# Mutating a minibinder against DNA polymerase III subunit chi

The target was DNA polymerase III subunit chi from Betaproteobacteria.

Target sequence: MTRIEFFFNVEDKLRKVAELSGAAVGKGRKLMVLTPDRETAARLGHVLWTQAPTGFLPHCRLDHALAAETPILIDWNAGQVPHHDVLINLQQSQPAFFSRFTRLIEIVGADEEDKVHARARYKFYRDRGYELRSFDASGAAL

Starting binder: GKKKKKKKKKKREKKIEKLLKKFKKLIDTGKMTESERQKFRKKIKKIGGPEAEKILERIDWYFKRYLIDRAQ

This is the structural model for those sequences.
Amino acid sequence: MTRIEFFFNVEDKLRKVAELSGAAVGKGRKLMVLTPDRETAARLGHVLWTQAPTGFLPHCRLDHALAAETPILIDWNAGQVPHHDVLINLQQSQPAFFSRFTRLIEIVGADEEDKVHARARYKFYRDRGYELRSFDASGAAL
Amino acid sequence: GKKKKKKKKKKREKKIEKLLKKFKKLIDTGKMTESERQKFRKKIKKIGGPEAEKILERIDWYFKRYLIDRAQ
């Protein structure tokens, strides 16, 4: 059953995603990052390319020829996703396919609009009996 | 000792960082070639260290992506 983790009060979501992605790839995991739009997907790709001098993590979109062998997939539209380890959600609603993943990571910003949508997602998962864990922006348990 | 190993590791990381900056520039400017990829691989292998194999795999992956993207 999918384990669901919320990170709250995240000020720089893309930096946090890059950090979490690096840790997961270091453990041999493959990831899908679901972004709200094309612009955000492109910005994340740039962050992954530039953030750490030696940590330029391989990434591409779902429809890329290399998708199945690429540790980080980034897209705003989700068709058939070949990865099942980690799903990172940057959208405001729960991903329809989240239960196909071992782990779902929810990133919640500091602004009120984001918190309102996150409360709805949290309730959705809680009402369905999923294991929920909450962390602050640094990763400390709440 | 432990202090000497940490200093040697940091020196290797800086050398690799400089090489990767050059690699990234060749990708970004469209000037990367198979000959240049082989030069980067040789230099990274010579530097060595625990991260060297991961970095070689990433260089090869990015070159493959680069070729695919340019063919479209």

All structures and binding outcomes here were predicted by computation, and none has been measured.

## Trial 1: I59F + Y62Q + D69N

These helix 3 mutations were predicted to bind far more weakly than the starting design, which remained the baseline. Binder Y62 had lain against target W49, F56, L57 and P58, hydrogen bonding to H59 and the L57 backbone. Glutamine kept only W49 and F56, bonding to the latter's backbone. Binder F59 still met target F56, but N69 lost the hydrogen bond to target H64. The pose also shifted, so no single cause could be assigned.

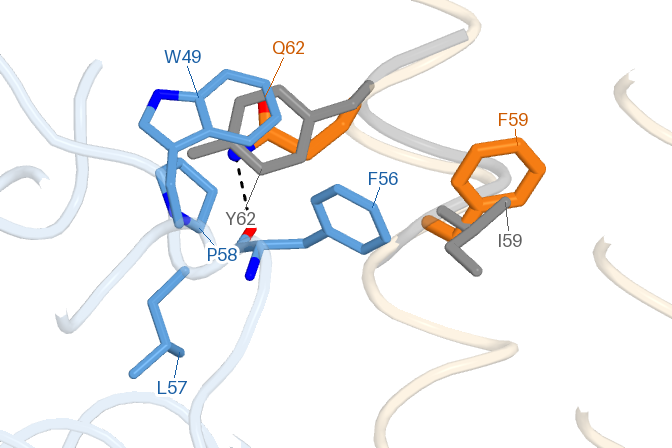
Y62Q and I59F near target W49, F56, L57 and P58, with the old binder laid onto the new pose (old side chains gray, new orange, target residues blue). The close-ups each come from a single predicted structure, whose polar contacts are dashed; the text counts only contacts that most of the models share.

## Trial 2: Y62F

Y62F was predicted to be beneficial and became the baseline. Removing the hydroxyl cost this residue its hydrogen bonds, yet the ring still contacted target W49, F56, L57, P58 and H59. Binder F23 gained target W49, and binder R65 gained a hydrogen bond to target H59, although binder W61 lost its bond to target T70. This largely nonpolar patch apparently favored a plain ring, perhaps because burying a hydroxyl means stripping away its water.

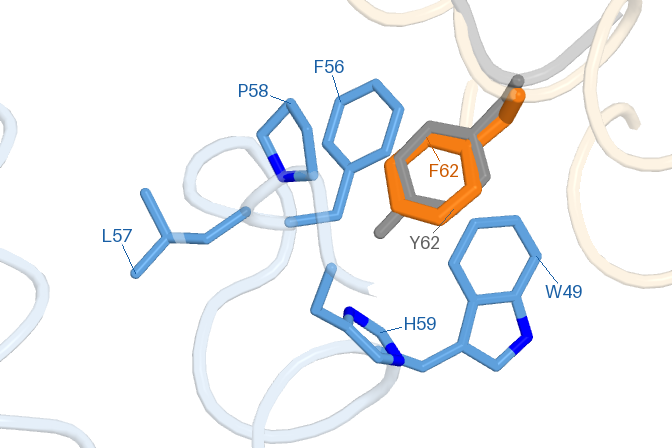
Y62F beside target W49, F56, L57, P58 and H59.

## Trial 3: K64D

Predicted binding was sharply reduced by K64D in helix 3, and no reliable complex was obtained. The lysine had rested against target L66 and formed a salt bridge with target E69. Aspartate is shorter and negative, so it probably gave up the nonpolar contact while turning attraction into repulsion.

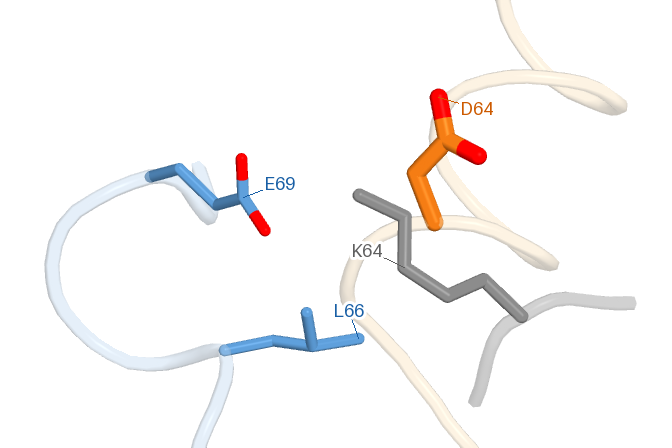
K64D near target L66 and E69, with the variant laid onto the earlier design's pose.

## Trial 4: L20A + E36K + I47V

This combination was predicted to be neutral and was not kept. In helix 1, alanine at position 20 retained target F56 but lost T54, while binder K21 picked up target P53. Binder positions 36 and 47, in helix 2, had no lasting target contact before or after. A large side chain seemed dispensable at position 20.

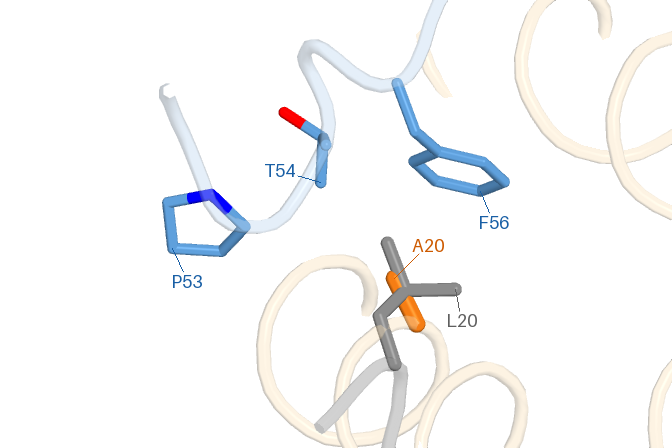
L20A near target P53, T54 and F56.

## Trial 5: E13Q + I16L + W61F

Predicted binding was improved, and all three mutations entered the baseline. In helix 1, Q13 formed a hydrogen bond to target T54 that glutamate had not, while L16 only grazed T54, as isoleucine had. In helix 3, F61 covered the same target residues as tryptophan: P58, H59, L66 and T70. Either the new bond or the smaller ring's fit could have helped, but neither was tested alone.

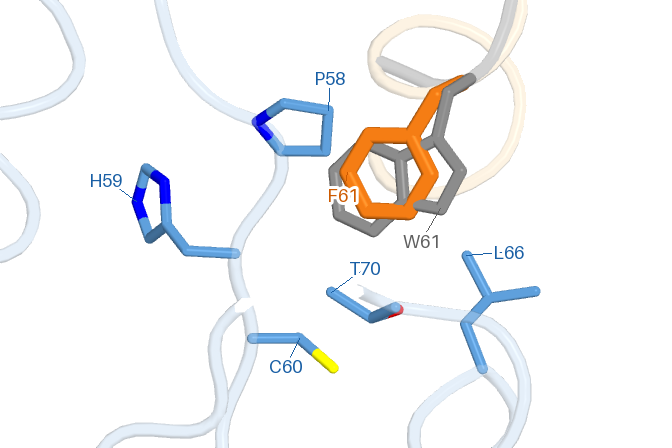
W61F beside target P58, H59, C60, L66 and T70.

## Trial 6: F61Y + F62Q + R65K

With these helix 3 mutations, the design was predicted to bind worse. Binder Y61 gained a hydrogen bond to target T70 but left H59, and Q62 lost target L57, P58 and H59. Binder R65 had hydrogen bonded to target H59, including its backbone, whereas lysine merely lay against target C60, H64 and L66. All three positions thus released target H59, a plausible source of the decline.

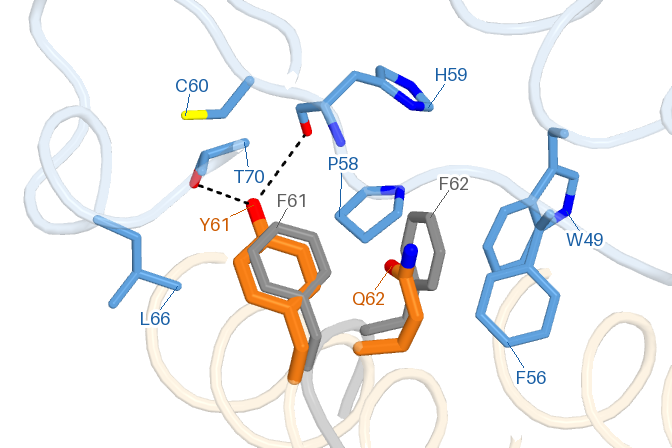
F61Y and F62Q near target W49, F56, P58, H59, L66 and T70.

## Trial 7: E17D + R58K + R65L

This set was predicted to be strongly deleterious. In helix 1, D17 kept its contact with target P53. In helix 3, K58 hydrogen bonded to the backbone of target T54 and F56 but lost arginine's contact with target P58. Binder L65 touched only target L66, and binder F62 slipped off target L57 and H59. The new backbone bonds apparently could not offset the losses around target H59.

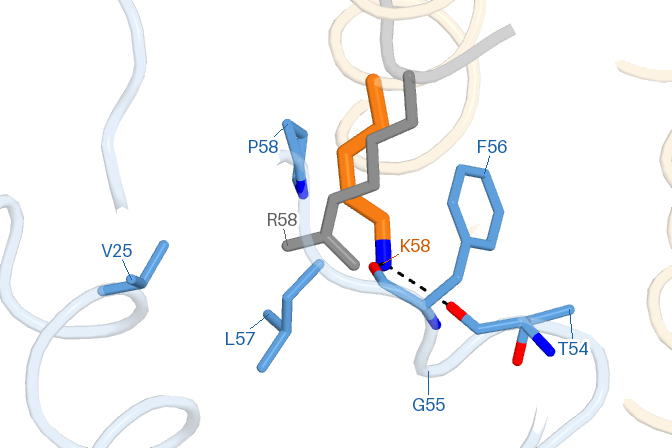
R58K near target T54, G55, F56, L57 and P58.

## Trial 8: E17D + R58S + I68W

The variant was predicted to bind much more weakly. Binder D17 again retained target P53, but the short S58 reached only target F56, losing P58. Late in helix 3, W68 kept target H64 and exchanged L66 for A65. Binder K24 also lost backbone hydrogen bonds to target A52 and P53. With losses along helices 1 and 3, the damage could not be traced to one mutation.

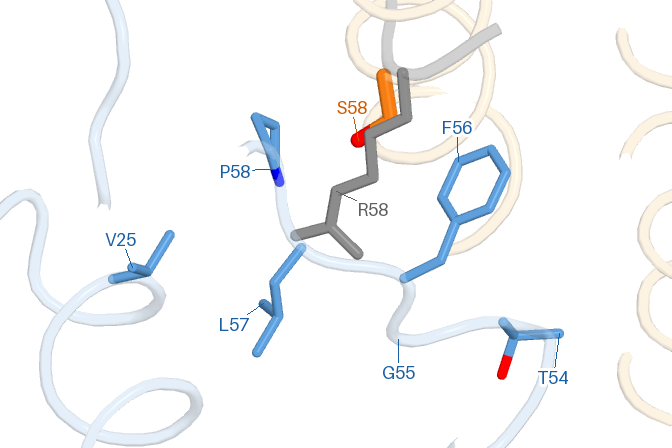
R58S near target T54, G55, F56, L57 and P58.

## Trial 9: E17P + L20M + R65S

Predicted binding was far weaker. Binder P17 touched target P53 and T54, and M20 kept leucine's contacts with target T54 and F56. Binder S65, however, lost the hydrogen bonds to target H59 and only brushed H64 and L66. Proline, which lacks a backbone NH, may also have disturbed helix 1, where Q13 lost its bond to target T54.

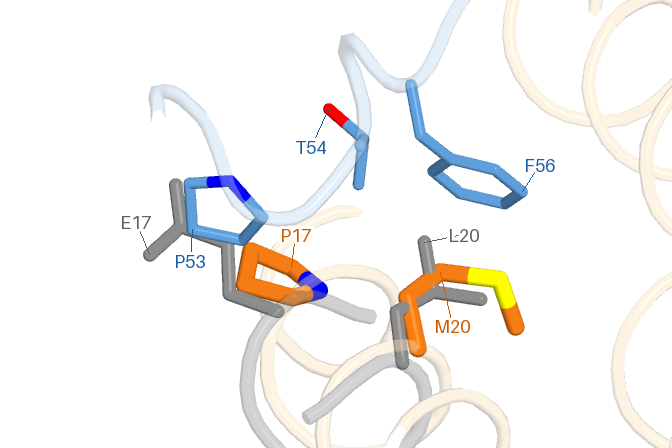
L20M and E17P beside target P53, T54 and F56.

## Trial 10: K24R + F62Y + D69E

Together, these mutations were predicted to bind much worse. In helix 1, K24 had hydrogen bonded to the backbone of target W49, A52 and P53. Arginine kept only the P53 bond and also left target F56, suggesting that lysine's compact amino group fitted better. Binder Y62 recovered its original hydrogen bonds, though tyrosine had already been less favorable than phenylalanine in trial 2. Binder E69 still bonded to target H64.

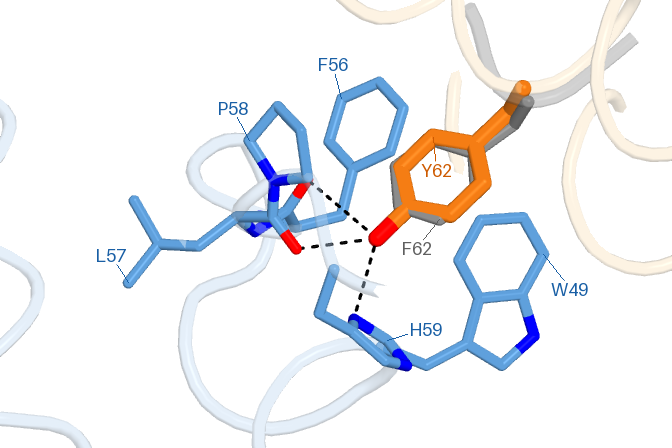
F62Y beside target W49, F56, L57, P58 and H59.

## Trial 11: R65A

R65A alone was predicted to be highly deleterious. Alanine could not hydrogen bond to target H59 and scarcely reached H64 or L66. This isolated the value of the arginine, which probably lay in combining a long stem for packing with a hydrogen-bonding tip. Its replacement may therefore have contributed in trials 6, 7 and 9.

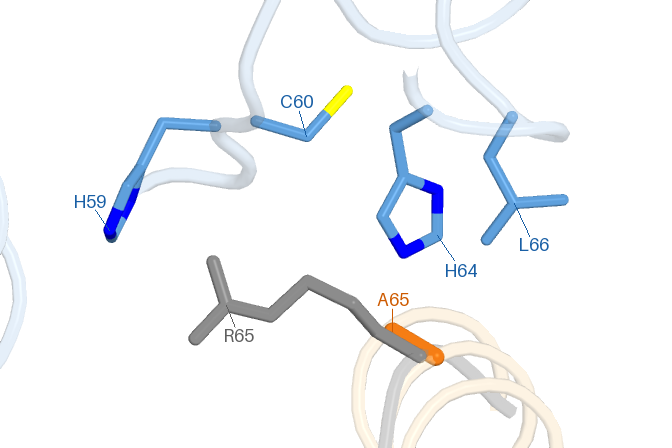
R65A near target H59, C60, H64 and L66.

## Trial 12: D28Y + R58W + F62L

Predicted binding was greatly reduced. In helix 1, D28 had hydrogen bonded to target W49, which tyrosine hardly touched. Binder W58 met target G55 and F56 but lost P58, and L62 kept only target W49 and F56. Leucine thus covered no more of the patch than glutamine had, suggesting that position 62 needed a ring's breadth as well as nonpolar character.

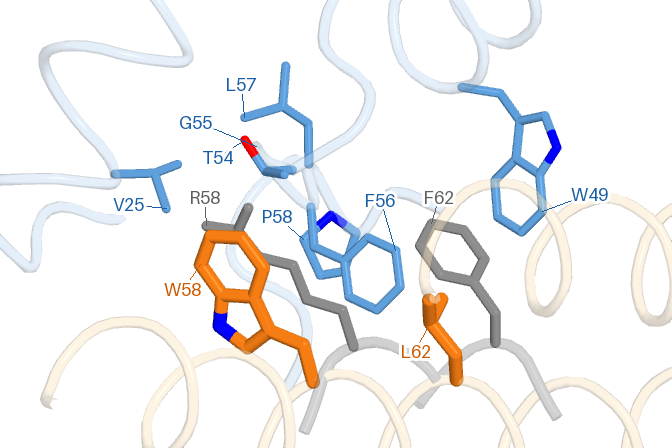
R58W and F62L near target W49, G55, F56, L57 and P58.

## Trial 13: M32Q

The binder loop mutation M32Q was predicted to bind far more weakly. Neither side chain made persistent contact with the target, so direct contacts did not explain the result. Binder D28 lost its packing against target W49, and binder R65 lost a hydrogen bond to target H59. Methionine may have helped organize the binder itself, though this remained conjecture.

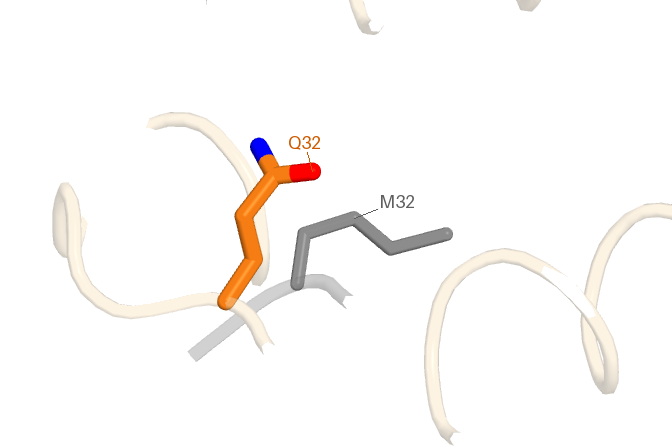
M32Q, with no target residue close enough to be drawn.

## Trial 14: F23L + F61M + F62S

This variant was predicted to bind far worse, and its placement on the target was uncertain. Binder F23, in helix 1, had contacted target W49, while F61 and F62 together had covered W49, the stretch from F56 to H59, L66 and T70. Removing all three rings probably stripped away too much nonpolar surface.

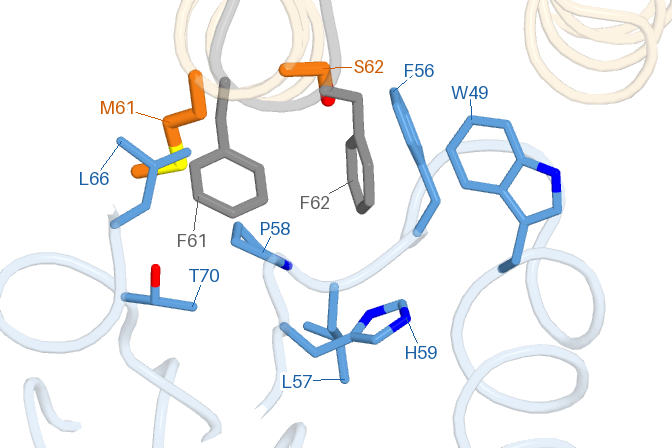
F62S and F61M near target W49, F56, P58, H59 and L66, with the variant laid onto the earlier design's pose.

## Trial 15: L20A + P50E + I55V

Predicted binding was stronger, and this variant became the baseline. Binder A20 retained target T54 and F56. In helix 3, V55 retained target T54, while position 50 stayed clear of the target. Binder K21 gained target P53, binder I59 gained target F56, and binder R58 bonded to the target T54 backbone. Binder R65 lost a hydrogen bond to target H59 but kept the backbone one.

Smaller side chains may have let the target loop settle closer. However, L20A had been part of a neutral set in trial 4, and no mutation could be credited individually.

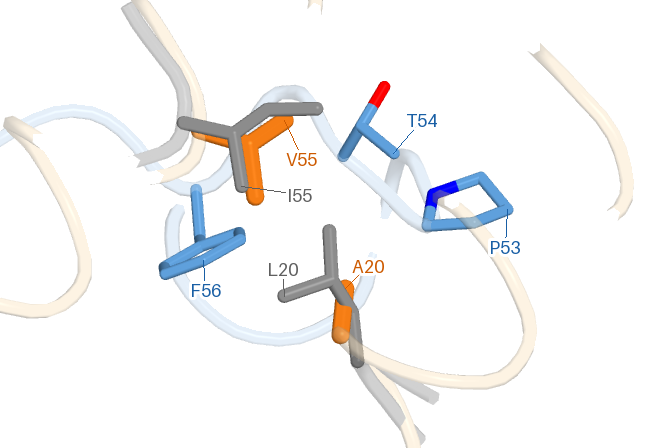
L20A and I55V beside target P53, T54 and F56.

## Trial 16: F23S + I59F + R65M

These mutations were predicted to be strongly deleterious. Binder S23 lost target W49 and only grazed F56, while binder F59 kept target F56. Binder M65 lay against target P58, C60, L66 and T70 but lost the H59 backbone bond. Hydrogen bonds from binder Q13, E51 and R58 to target T54 also disappeared. New nonpolar contacts apparently did not compensate for the lost ring and polar anchors.

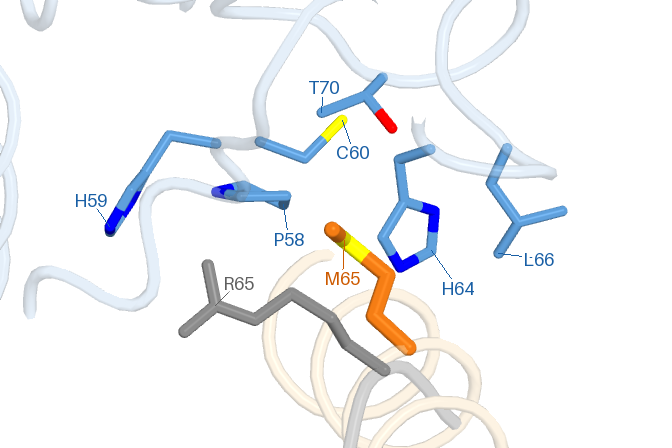
R65M near target P58, H59, C60, H64, L66 and T70.

## Trial 17: Q13R + I27A + F62Y

Predicted binding was much weaker with this set. Binder R13 lost the hydrogen bond to target T54, while A27, further along helix 1, still touched target W49. Binder Y62 this time contacted only W49, leaving target F56 through H59. That loss was consistent with the earlier preference for phenylalanine, although the other mutations may have shared responsibility.

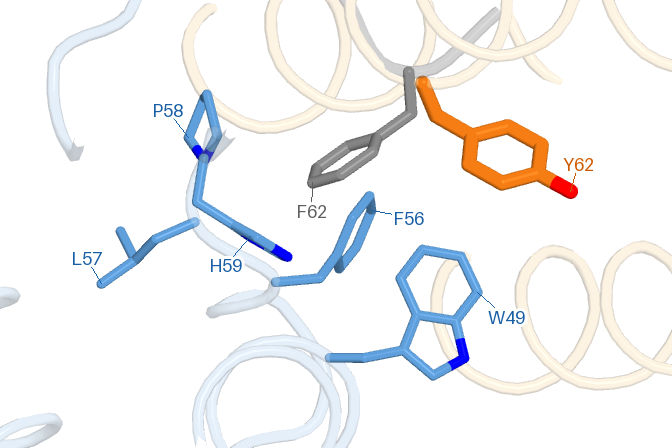
F62Y near target W49, F56, L57, P58 and H59.

## Trial 18: Q13H + E17L + R58T

The design was predicted to bind much worse. Binder H13 gave up the target T54 hydrogen bond, and L17 moved from target P53 to F56. Binder T58 bonded to the backbone of target F56 instead of T54 and lost P58. Binder A20 and K21 also left target T54 and P53, respectively, suggesting a looser hold on that end of the loop.

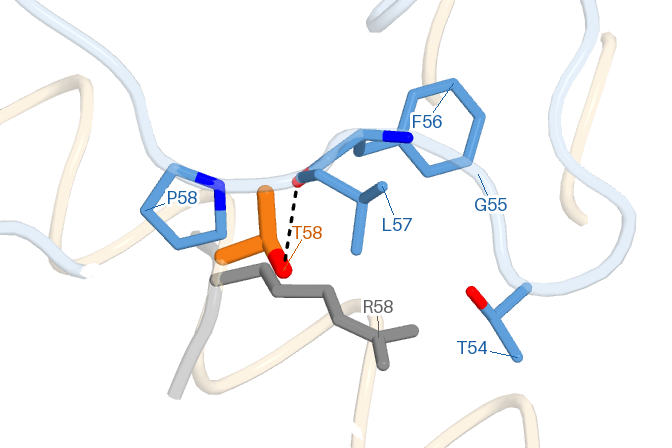
R58T near target T54, G55, F56, L57 and P58.

## Trial 19: R65E

On its own, R65E was predicted to be severely deleterious. Glutamate kept target H64 but lost L66 and the H59 backbone bond. Its carboxylate cannot donate a hydrogen bond as arginine does, and the reversed charge may have added a penalty.

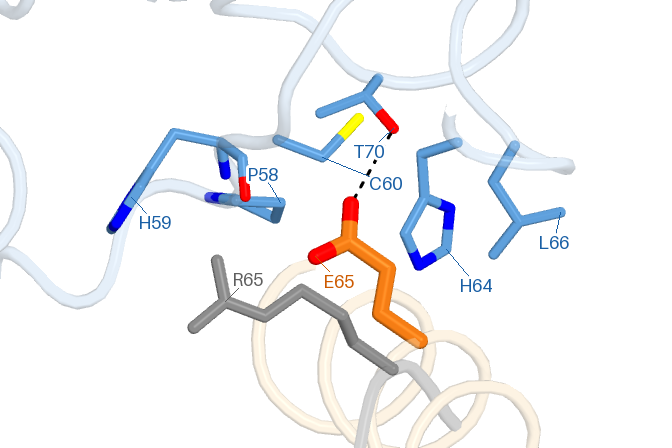
R65E near target P58, H59, C60, H64, L66 and T70.

## The final design

The best design came from trial 15 and carried E13Q + I16L + L20A + P50E + I55V + W61F + Y62F. It had a confidently modelled interface and was predicted to bind far more tightly than the starting design.

Final binder: GKKKKKKKKKKRQKKLEKLAKKFKKLIDTGKMTESERQKFRKKIKKIGGEEAEKVLERIDFFFKRYLIDRAQ

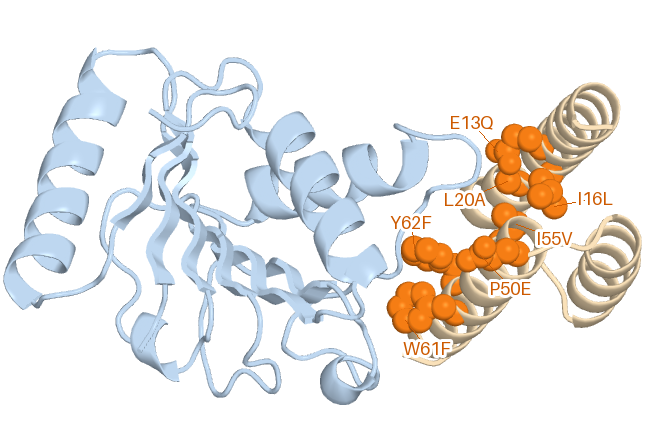
The whole final complex, with the target pale blue, the binder pale orange and side chains that differ from the start shown as orange spheres.

## What the target wants from a binder

The predictions favored nonpolar coverage of target W49, F56, P58 and L66 by binder helices 1 and 3. Phenylalanine was preferred at binder position 62, with F23 and F61 completing the aromatic surface. Small side chains at binder positions 20 and 55 were accommodated beside target T54.

Around this core, the clearest predicted needs were binder R65, reaching the target H59 backbone, and binder K64, pairing with target E69. Evidence from combined mutations also favored binder K24 against the target backbone near P53, R58 spanning target T54 to P58, and Q13 bonding to target T54. Binder D28 and D69 supplied hydrogen bonds to target W49 and H64, respectively.

The predictions argued against acidic residues at binder positions 64 and 65, any tested replacement of R65, and tyrosine or nonaromatic residues at position 62. They also favored keeping binder M32, even though it lay away from the interface.